User: A tyrosine sits between an arginine and a phenylalanine on a helix of my target, UPF0235 protein A3I40_04020 from Parcubacteria group. The binder is a nanobody, numbered sequentially rather than by an antibody scheme.

Target: MKISVKVRTGAREEGVEEIDDNSFLVRVKAEPIDDKANKALLRVLARYFQVTPSVIKIIHGRSSKHKLIDVPLDNGQL

Starting nanobody: QVQLVESGGGLVQPGRSLRLSCAASGYTISYGSAAWYRQAPGKQRELVASIRISGSTNYADSVKGRFTISRDNGKNTVYLQMNSLKPEDTAVYYCNVASRVYWGQGTQVTVSS

Predicted starting complex, target first:
Amino acid sequence: MKISVKVRTGAREEGVEEIDDNSFLVRVKAEPIDDKANKALLRVLARYFQVTPSVIKIIHGRSSKHKLIDVPLDNGQL
Amino acid sequence: QVQLVESGGGLVQPGRSLRLSCAASGYTISYGSAAWYRQAPGKQRELVASIRISGSTNYADSVKGRFTISRDNGKNTVYLQMNSLKPEDTAVYYCNVASRVYWGQGTQVTVSS
């Protein structure tokens, strides 16, 4: 599943908010330097989706607050 | 892995109430959003109610004031209280967690005069 993510760094609280279909605002406490914010992002998303952080891939926007991310999930299973 | 089991559906008269339950295993409901969807025969599945991690809720216009989504993190269970039921509420109701990722098998609700 590919999702669009807007990252807000330096936040008081960490969390995930769905703002539209497959579009998320993610708050992390980490500073916006190097991989610290990206590592926090993957950890927060992994908890939200209940997957291992290592399976989540940043496809585009690794250095941007606007990212395209692949979360290997099975959508719509019944 | 993740399992969601809905219960509490049934056949009821208009104006009555039902409470749906969704017991989750392999997923901690406090870590994500939860929602109820419904699908009537020949129609698309539609969002009924959602609850965010923060506890803030959202409802379809057709159910506002009648339905209440809630959760009990201790029981790892999501609820839908359905009051003042109408025939147009007849559908299969599906529990969903993690933003449309994990789904239950559904529970039938039939409201018949």
């Amino acid at each position: 599943m590919k999702i669009s993510v807007k990252v807000r760094t330096g936040a008081r609280e960490e969390g995930v908010e769905e703002i539209d279909d497959n579009s998320f605002l993610v708050r992390v406490k980490a500073e916006p330097i190097d991989d610290k914010a990206n590592k926090a992002l993957l950890r927060v998303l992994a908890r939200y989706f209940q997957v291992t952080p290592s399976v989540i891939k940043i496809i585009h926007g690794r250095s941007s607050k606007h990212k395209l991310i692949d979360v290997p999930l099975d959508n719509g299973q019944l | 892995q993740v399992q969601l089991v809905e219960s509490g559906g049934g056949l009821v008269q208009p104006g009555r109430s039902l409470r749906l339950s969704c017991a989750a295993s392999g997923y901690t409901i406090s870590y994500g959003s939860a929602a109820w969807y419904r699908q009537a025969p020949g129609k698309q599945r539609e969002l009924v109610a959602s609850i965010r991690i923060s506890g803030s809720t959202n409802y379809a216009d057709s159910v506002k004031g009648r339905f209440t989504i809630s959760r009990d993190n201790g029981k790892n269970t999501v609820y839908l209280q359905m009051n003042s039921l109408k025939p147009e509420d007849t559908a299969v109701y599906y529990c969903n967690v993690a933003s449309r990722v994990y789904w239950g098998q559904g529970t039938q609700v039939t409201v018949s005069s």

Model: All structures here, and all verdicts on whether binding rises, falls or holds, are computed rather than measured. The starting nanobody has no reliably placed binding pose. Each design mutates the incumbent, the best binder so far, and is compared with it.

User: What is the expected effect of Tyr27→Trp in CDR1?

Model: Binding is likely impaired. Tryptophan offers a larger aromatic surface, but neither version docks convincingly, so the comparison is uncertain and no contact explains it. The starting nanobody remains the incumbent.

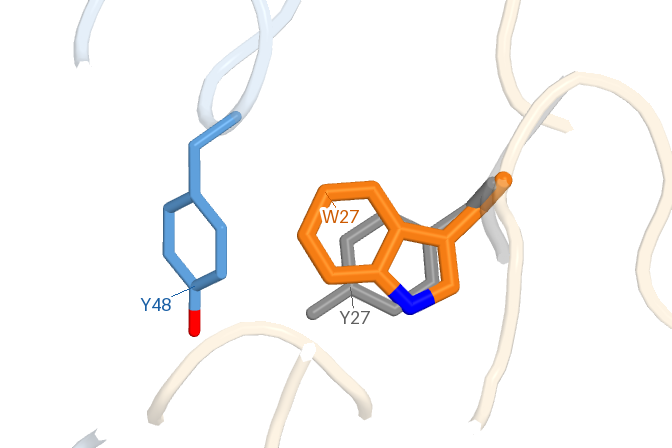
Tyr27→Trp near target Tyr48, with the old side chain gray, the new one orange and target residues blue. The close-ups each come from a single predicted structure, whose polar contacts are dashed; only those that persist from model to model count as bonds in the text.

User: Do Ala98→Gly and Val101→Ile in CDR3 make it stick better?

Model: No, predicted binding is worse. Glycine adds flexibility and isoleucine adds bulk, but with no dependable pose on either side, the cause is unclear. Both are dropped.

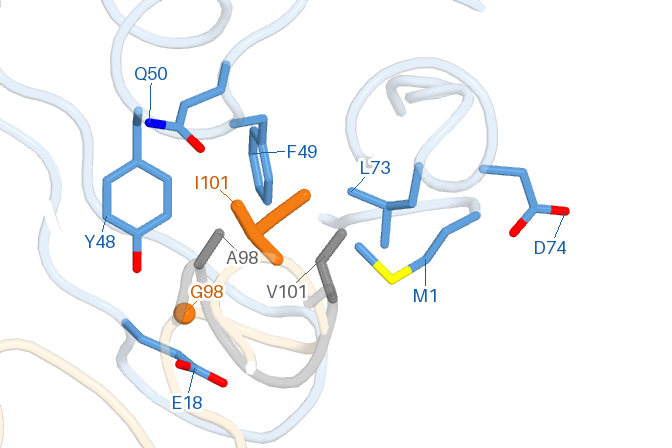
Ala98→Gly and Val101→Ile with target Tyr48, Phe49 and Leu73.

User: How do Gly32→Asp in CDR1 and Arg52→Met in CDR2 look?

Model: Poor, with binding predicted to deteriorate. The pair makes the binder more negative, but there is still no trustworthy interface to interpret. The start stands.

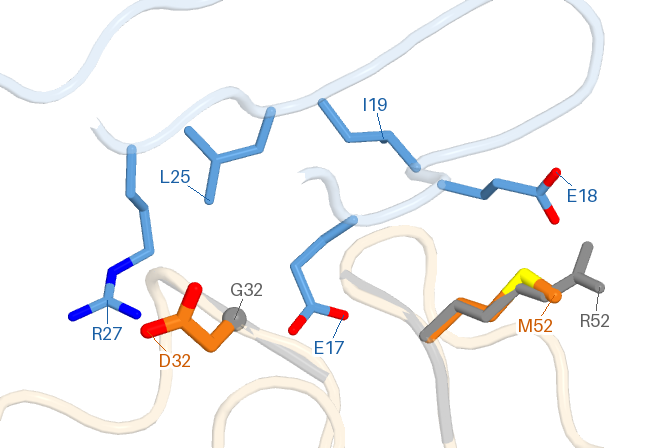
Gly32→Asp and Arg52→Met with target Glu17, Glu18 and Arg27.

User: Do Gly26→Pro, Tyr31→Ile and Ala34→Val in CDR1, with Ile53→Gly in CDR2, push affinity up or down?

Model: Up, by a large predicted margin, and a well-defined pose appears. Binder Ile31 makes a backbone-to-backbone hydrogen bond with target Val16, on a strand, and packs against the helix at target Arg47 and Tyr48. Its compact, branched side chain plausibly suits this junction.

Binder Pro26 only grazes target Gln50, while Val34 and Gly53 make no lasting contact. They could still shape the loops, so no single mutation gets the credit. All four enter the new incumbent.

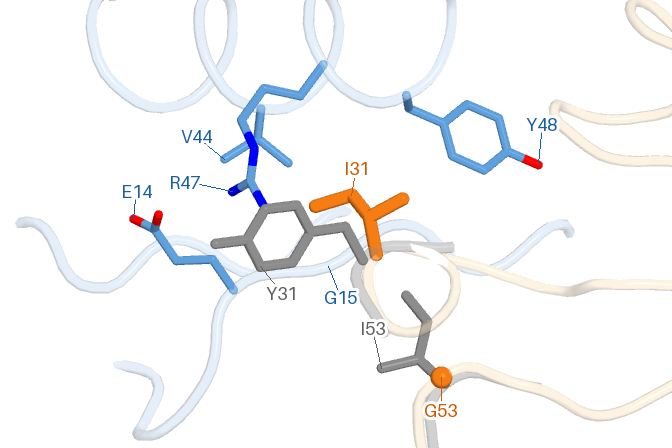
Tyr31→Ile and Ile53→Gly with target Gly15, Val44, Arg47 and Tyr48.

User: Does Ser99→Tyr in CDR3 outperform the incumbent?

Model: No, predicted performance is on par. The serine's side chain hydrogen-bonds to target Glu18 and Tyr48. Tyrosine instead hydrogen-bonds to target Asp21 and Asn22 and packs more widely, keeping the contact with Phe24 and the backbone bond to Tyr48.

Elsewhere, binder Tyr37 and Val101 gain packing, but binder Arg100 loses its salt bridge to target Glu18. Gains and losses apparently cancel, and Ser99 stays.

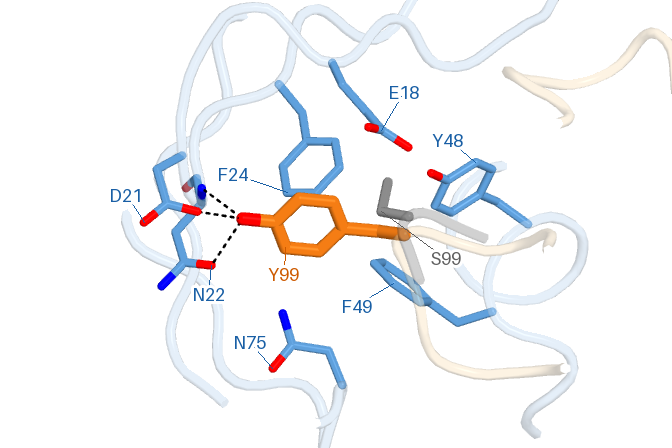
Ser99→Tyr with target Glu18, Asp21, Asn22, Phe24 and Tyr48.

User: Do Thr28→Asp, Ile31→Gly, Ser99→Tyr and Arg100→Asn weaken or strengthen binding?

Model: They weaken it greatly in the prediction, and the pose becomes unreliable. Glycine removes the side chain that packs on target Arg47 and Tyr48, and asparagine lacks the charge that pairs with target Glu18 and Asp21. Since Ser99→Tyr alone is neutral and Thr28 makes only marginal contact, those losses are the likelier causes. The incumbent holds.

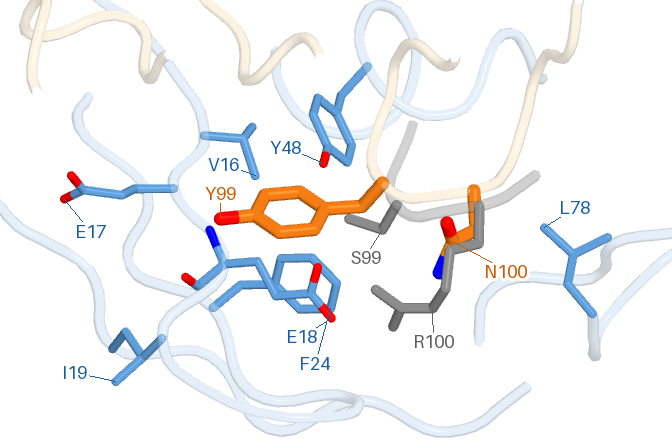
Ser99→Tyr and Arg100→Asn with target Glu18, Phe24 and Tyr48.

User: What should I expect from Arg100→Ser in CDR3?

Model: Binding is likely to be severely impaired, with no settled pose. The arginine forms salt bridges with target Glu18 and Asp21, and serine has neither its reach nor its charge. This single mutation suggests that the acidic patch needs a long, positive partner. Arg100 stays.

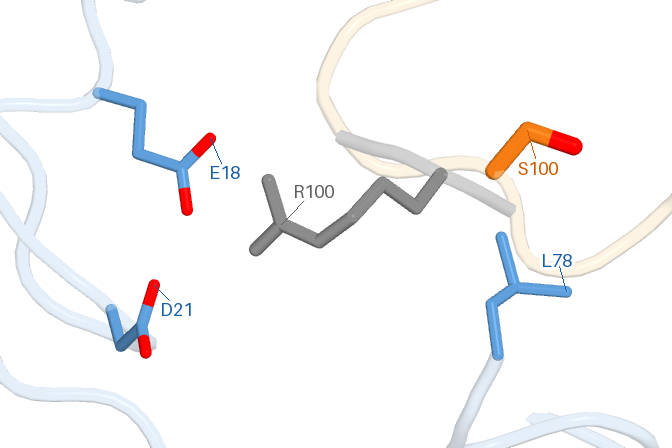
Arg100→Ser with target Glu18 and Asp21.

User: Does Ile31→His improve the binder's grip?

Model: No, predicted binding is far worse, and the docking becomes uncertain. Histidine has the same backbone groups to offer target Val16, so the side chain is the probable problem. A flat, polar ring may fit poorly where isoleucine packs against target Arg47 and Tyr48. Ile31 is kept.

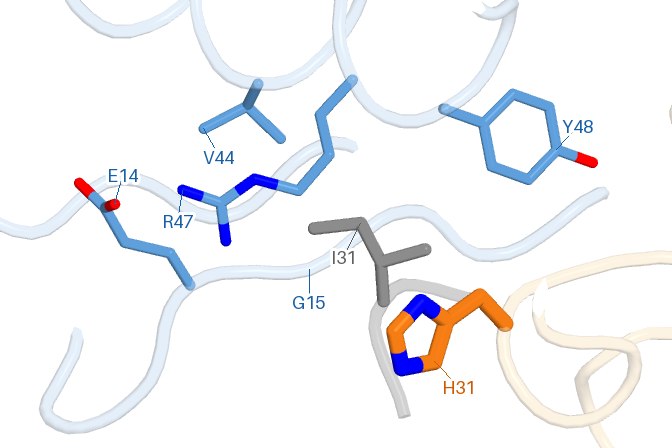
Ile31→His with target Val44, Arg47 and Tyr48.

User: How does the combination of Tyr27→Gln, Ser99→Asp, Val101→Ala and Tyr102→Trp look?

Model: Very poor, with predicted binding falling sharply and no clear pose. In the incumbent, binder Tyr27 packs on target Tyr48 and Gln50, Val101 on Phe49 and Leu73, and Tyr102 on Phe49 and Gln50. Three packing residues thus change together, while Asp99 may bring a negative charge close to target Glu18. The effects cannot be separated, and none of the mutations is kept.

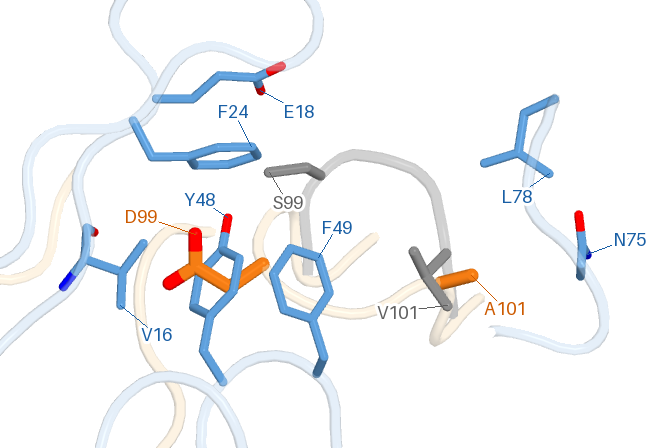
Ser99→Asp and Val101→Ala with target Glu18, Tyr48 and Phe49.

User: Which way does affinity go with Ile31→Tyr, Gly32→Ala, Ala98→Gly and Ser99→Ile?

Model: Steeply down in the prediction, with no credible pose. Position 31 returns to the tyrosine of the undocked starting design, a plausible cause. However, Gly98 also gives up the methyl that touches target Tyr48 and Phe49, Ile99 cannot make serine's side-chain hydrogen bonds, and Ala32 adds bulk where the glycine skims target Val16 and Tyr48. The incumbent is unchanged.

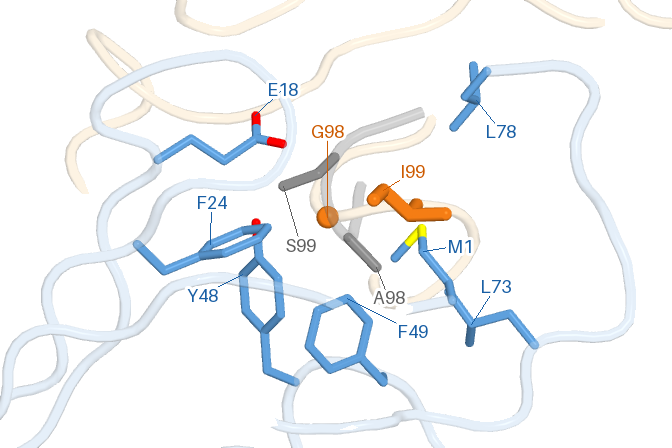
Ala98→Gly and Ser99→Ile with target Phe24, Tyr48 and Phe49.

User: Is it correct that Pro26→Arg with Ser99→Ala outperforms the incumbent?

Model: Correct, predicted binding improves. Binder Arg26, like the proline, only brushes target Gln50. Ala99 keeps the packing on target Phe24 and the backbone hydrogen bond to Tyr48, but gives up the hydroxyl's bonds, and binder Ala98 loses contact with target Phe49.

These contacts do not explain the gain, and neither mutation is isolated, though the serine hydroxyl appears dispensable. Both are carried into the new incumbent.

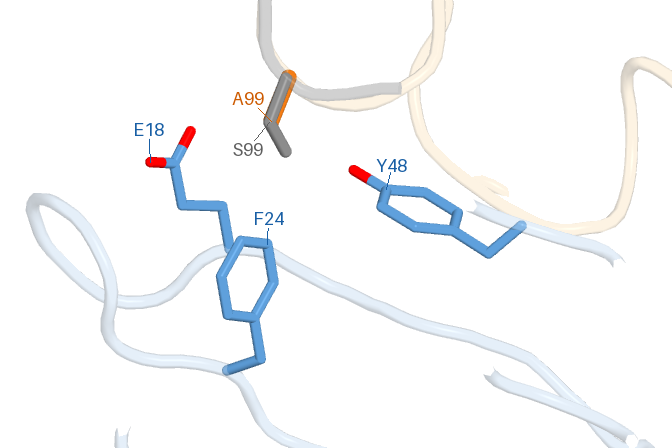
Ser99→Ala with target Glu18, Phe24 and Tyr48.

User: Do Arg52→Tyr in CDR2 and Tyr102→Trp in CDR3 strengthen or weaken binding?

Model: They are predicted to weaken it greatly. Binder Arg52 lies against target Glu17, whereas the uncharged tyrosine hardly reaches it. Trp102 keeps the hydrogen bond to the backbone of target Phe49 and the packing on Gln50, but no longer packs on Phe49.

Binder Ser33 and Gly53 gain hydrogen bonds to target Glu17, and Ala98 regains Phe49, evidently without compensating. Either mutation could be responsible, and both are discarded.

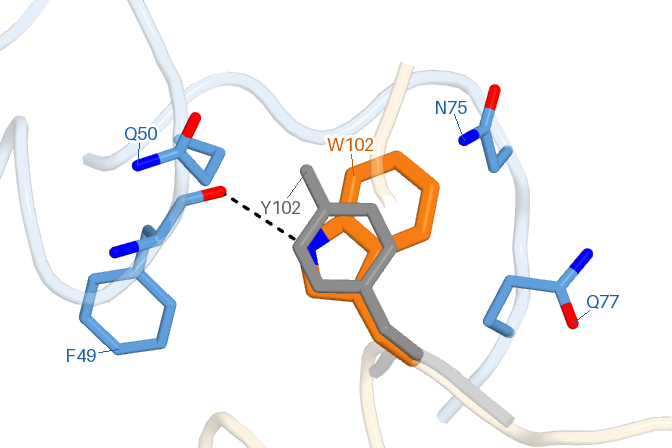
Tyr102→Trp with target Phe49 and Gln50.

User: What is the likely outcome of Tyr27→Ile with Ala98→Met?

Model: Binding is expected to be much impaired, and the pose is no longer dependable. Binder Tyr27 hydrogen-bonds to the backbone of target Tyr48 and packs on Tyr48 and Gln50, and isoleucine has no polar side-chain group for that bond. Methionine may also be too long where Ala98 meets target Tyr48. The incumbent remains.

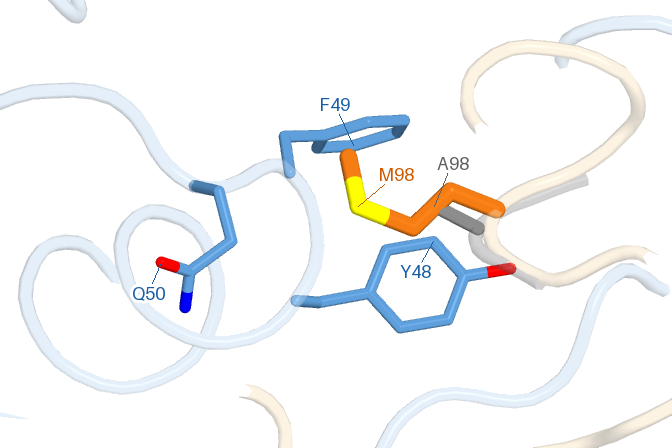
Ala98→Met with target Tyr48, Phe49 and Gln50.

User: Would Tyr27→His with Ala98→Leu stick better?

Model: No, predicted binding is again far worse, without a convincing pose. Histidine keeps a ring but is shorter than tyrosine, so it may miss the backbone of target Tyr48. Leucine again enlarges binder position 98. Since both positions change, the blame is unresolved, and neither mutation is kept.

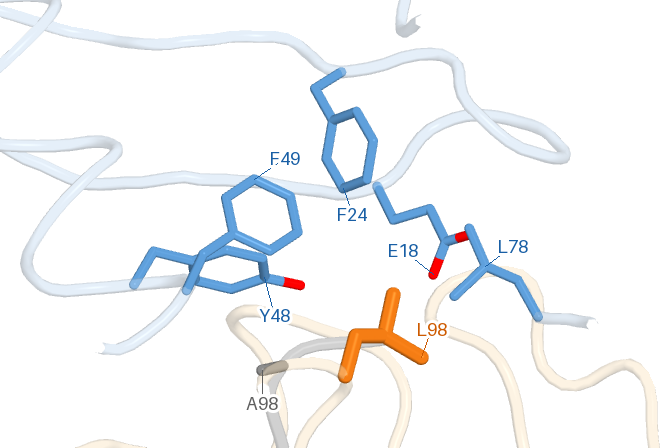
Ala98→Leu with target Phe24, Tyr48 and Phe49.

User: How do Arg26→Thr, Ile31→Trp, Arg52→Gln and Val101→Thr look together?

Model: Very poor in the prediction, although a pose survives. Binder Trp31 still packs on target Arg47 but loses Tyr48 and the backbone bond to Val16. Thr101 keeps target Leu73 but loses Phe49, as does binder Tyr102. Thr26 stays peripheral.

Binder Gln52 still touches target Glu17 and adds a hydrogen bond to the Glu18 backbone, while binder Ala98 and Arg100 pick up target Phe49 and Asn22, respectively. The lost strand bond and aromatic packing probably outweigh these additions. The incumbent stays.

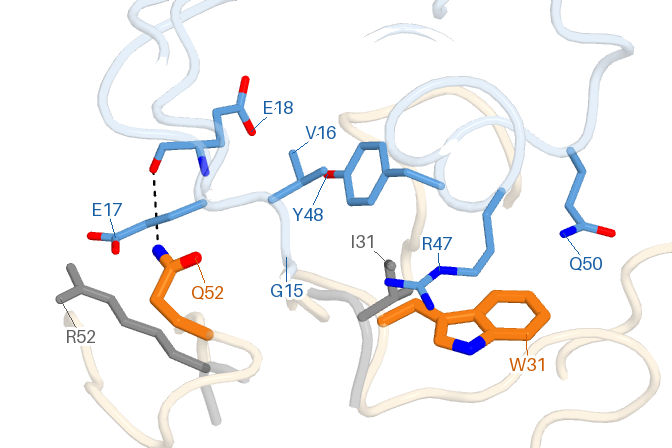
Ile31→Trp and Arg52→Gln with target Val16, Glu17, Arg47 and Tyr48.

User: Does Thr28→Glu in CDR1 move affinity up or down?

Model: Up, according to the prediction. Threonine scarcely touches target Arg47, whereas the longer, negatively charged glutamate forms a salt bridge with it, the likely source of the gain. Binder Ala98 also regains its packing on target Phe49. This design becomes the incumbent.

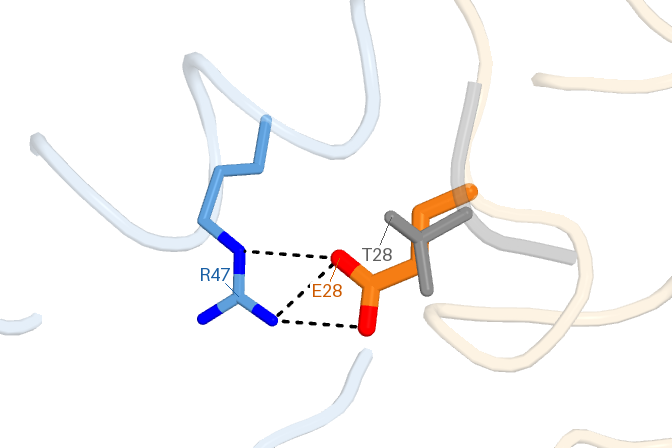
Thr28→Glu with target Arg47.

User: Does Ala98→Ile outperform the incumbent?

Model: No, it is predicted to underperform badly, with no reliable pose. Alanine's methyl fits against target Tyr48 and Phe49, and a branched side chain probably crowds them. This single mutation supports the suspicion that methionine and leucine are also too large here. Ala98 stays.

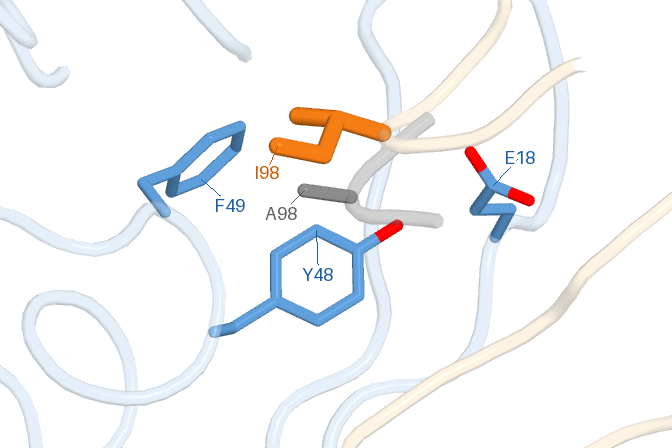
Ala98→Ile with target Glu18, Tyr48 and Phe49.

User: Which design is best overall, and what does this target want?

Model: The Thr28→Glu design, which is predicted to bind far better than the start and has a confidently modelled interface. It differs from the start at Arg26, Glu28, Ile31, Val34, Gly53 and Ala99.

Final nanobody: QVQLVESGGGLVQPGRSLRLSCAASRYEISIGSVAWYRQAPGKQRELVASIRGSGSTNYADSVKGRFTISRDNGKNTVYLQMNSLKPEDTAVYYCNVAARVYWGQGTQVTVSS

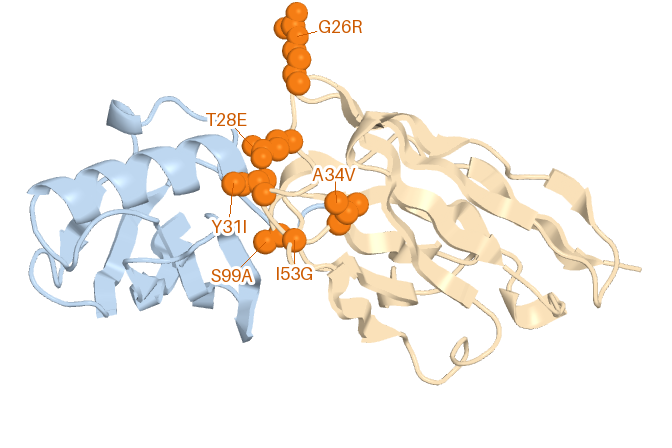
The final complex, with the target pale blue, the binder pale orange and side chains that differ from the start as orange spheres.

The predictions favor a binder that surrounds target Tyr48 and Phe49. In CDR1, that means a compact, hydrophobic Ile31, which packs on the helix while its backbone pairs with target Val16. In CDR3, it means a small Ala98 against both rings and Val101 on Phe49. Position 99 is more forgiving, accepting alanine, serine or tyrosine beside target Phe24. Binder Tyr27 and Tyr102 hydrogen-bond to the backbone of target Tyr48 and Phe49, respectively, and both pack on Gln50, although their replacements in this pose all come with other mutations.

Around that core, the predictions favor complementary charges: binder Glu28 for target Arg47, Arg100 for Glu18 and, with less direct evidence, Arg52 for Glu17. They disfavor rings at binder position 31, bulk at 98, a short neutral residue at 100, and extra peripheral contacts gained at the expense of the core.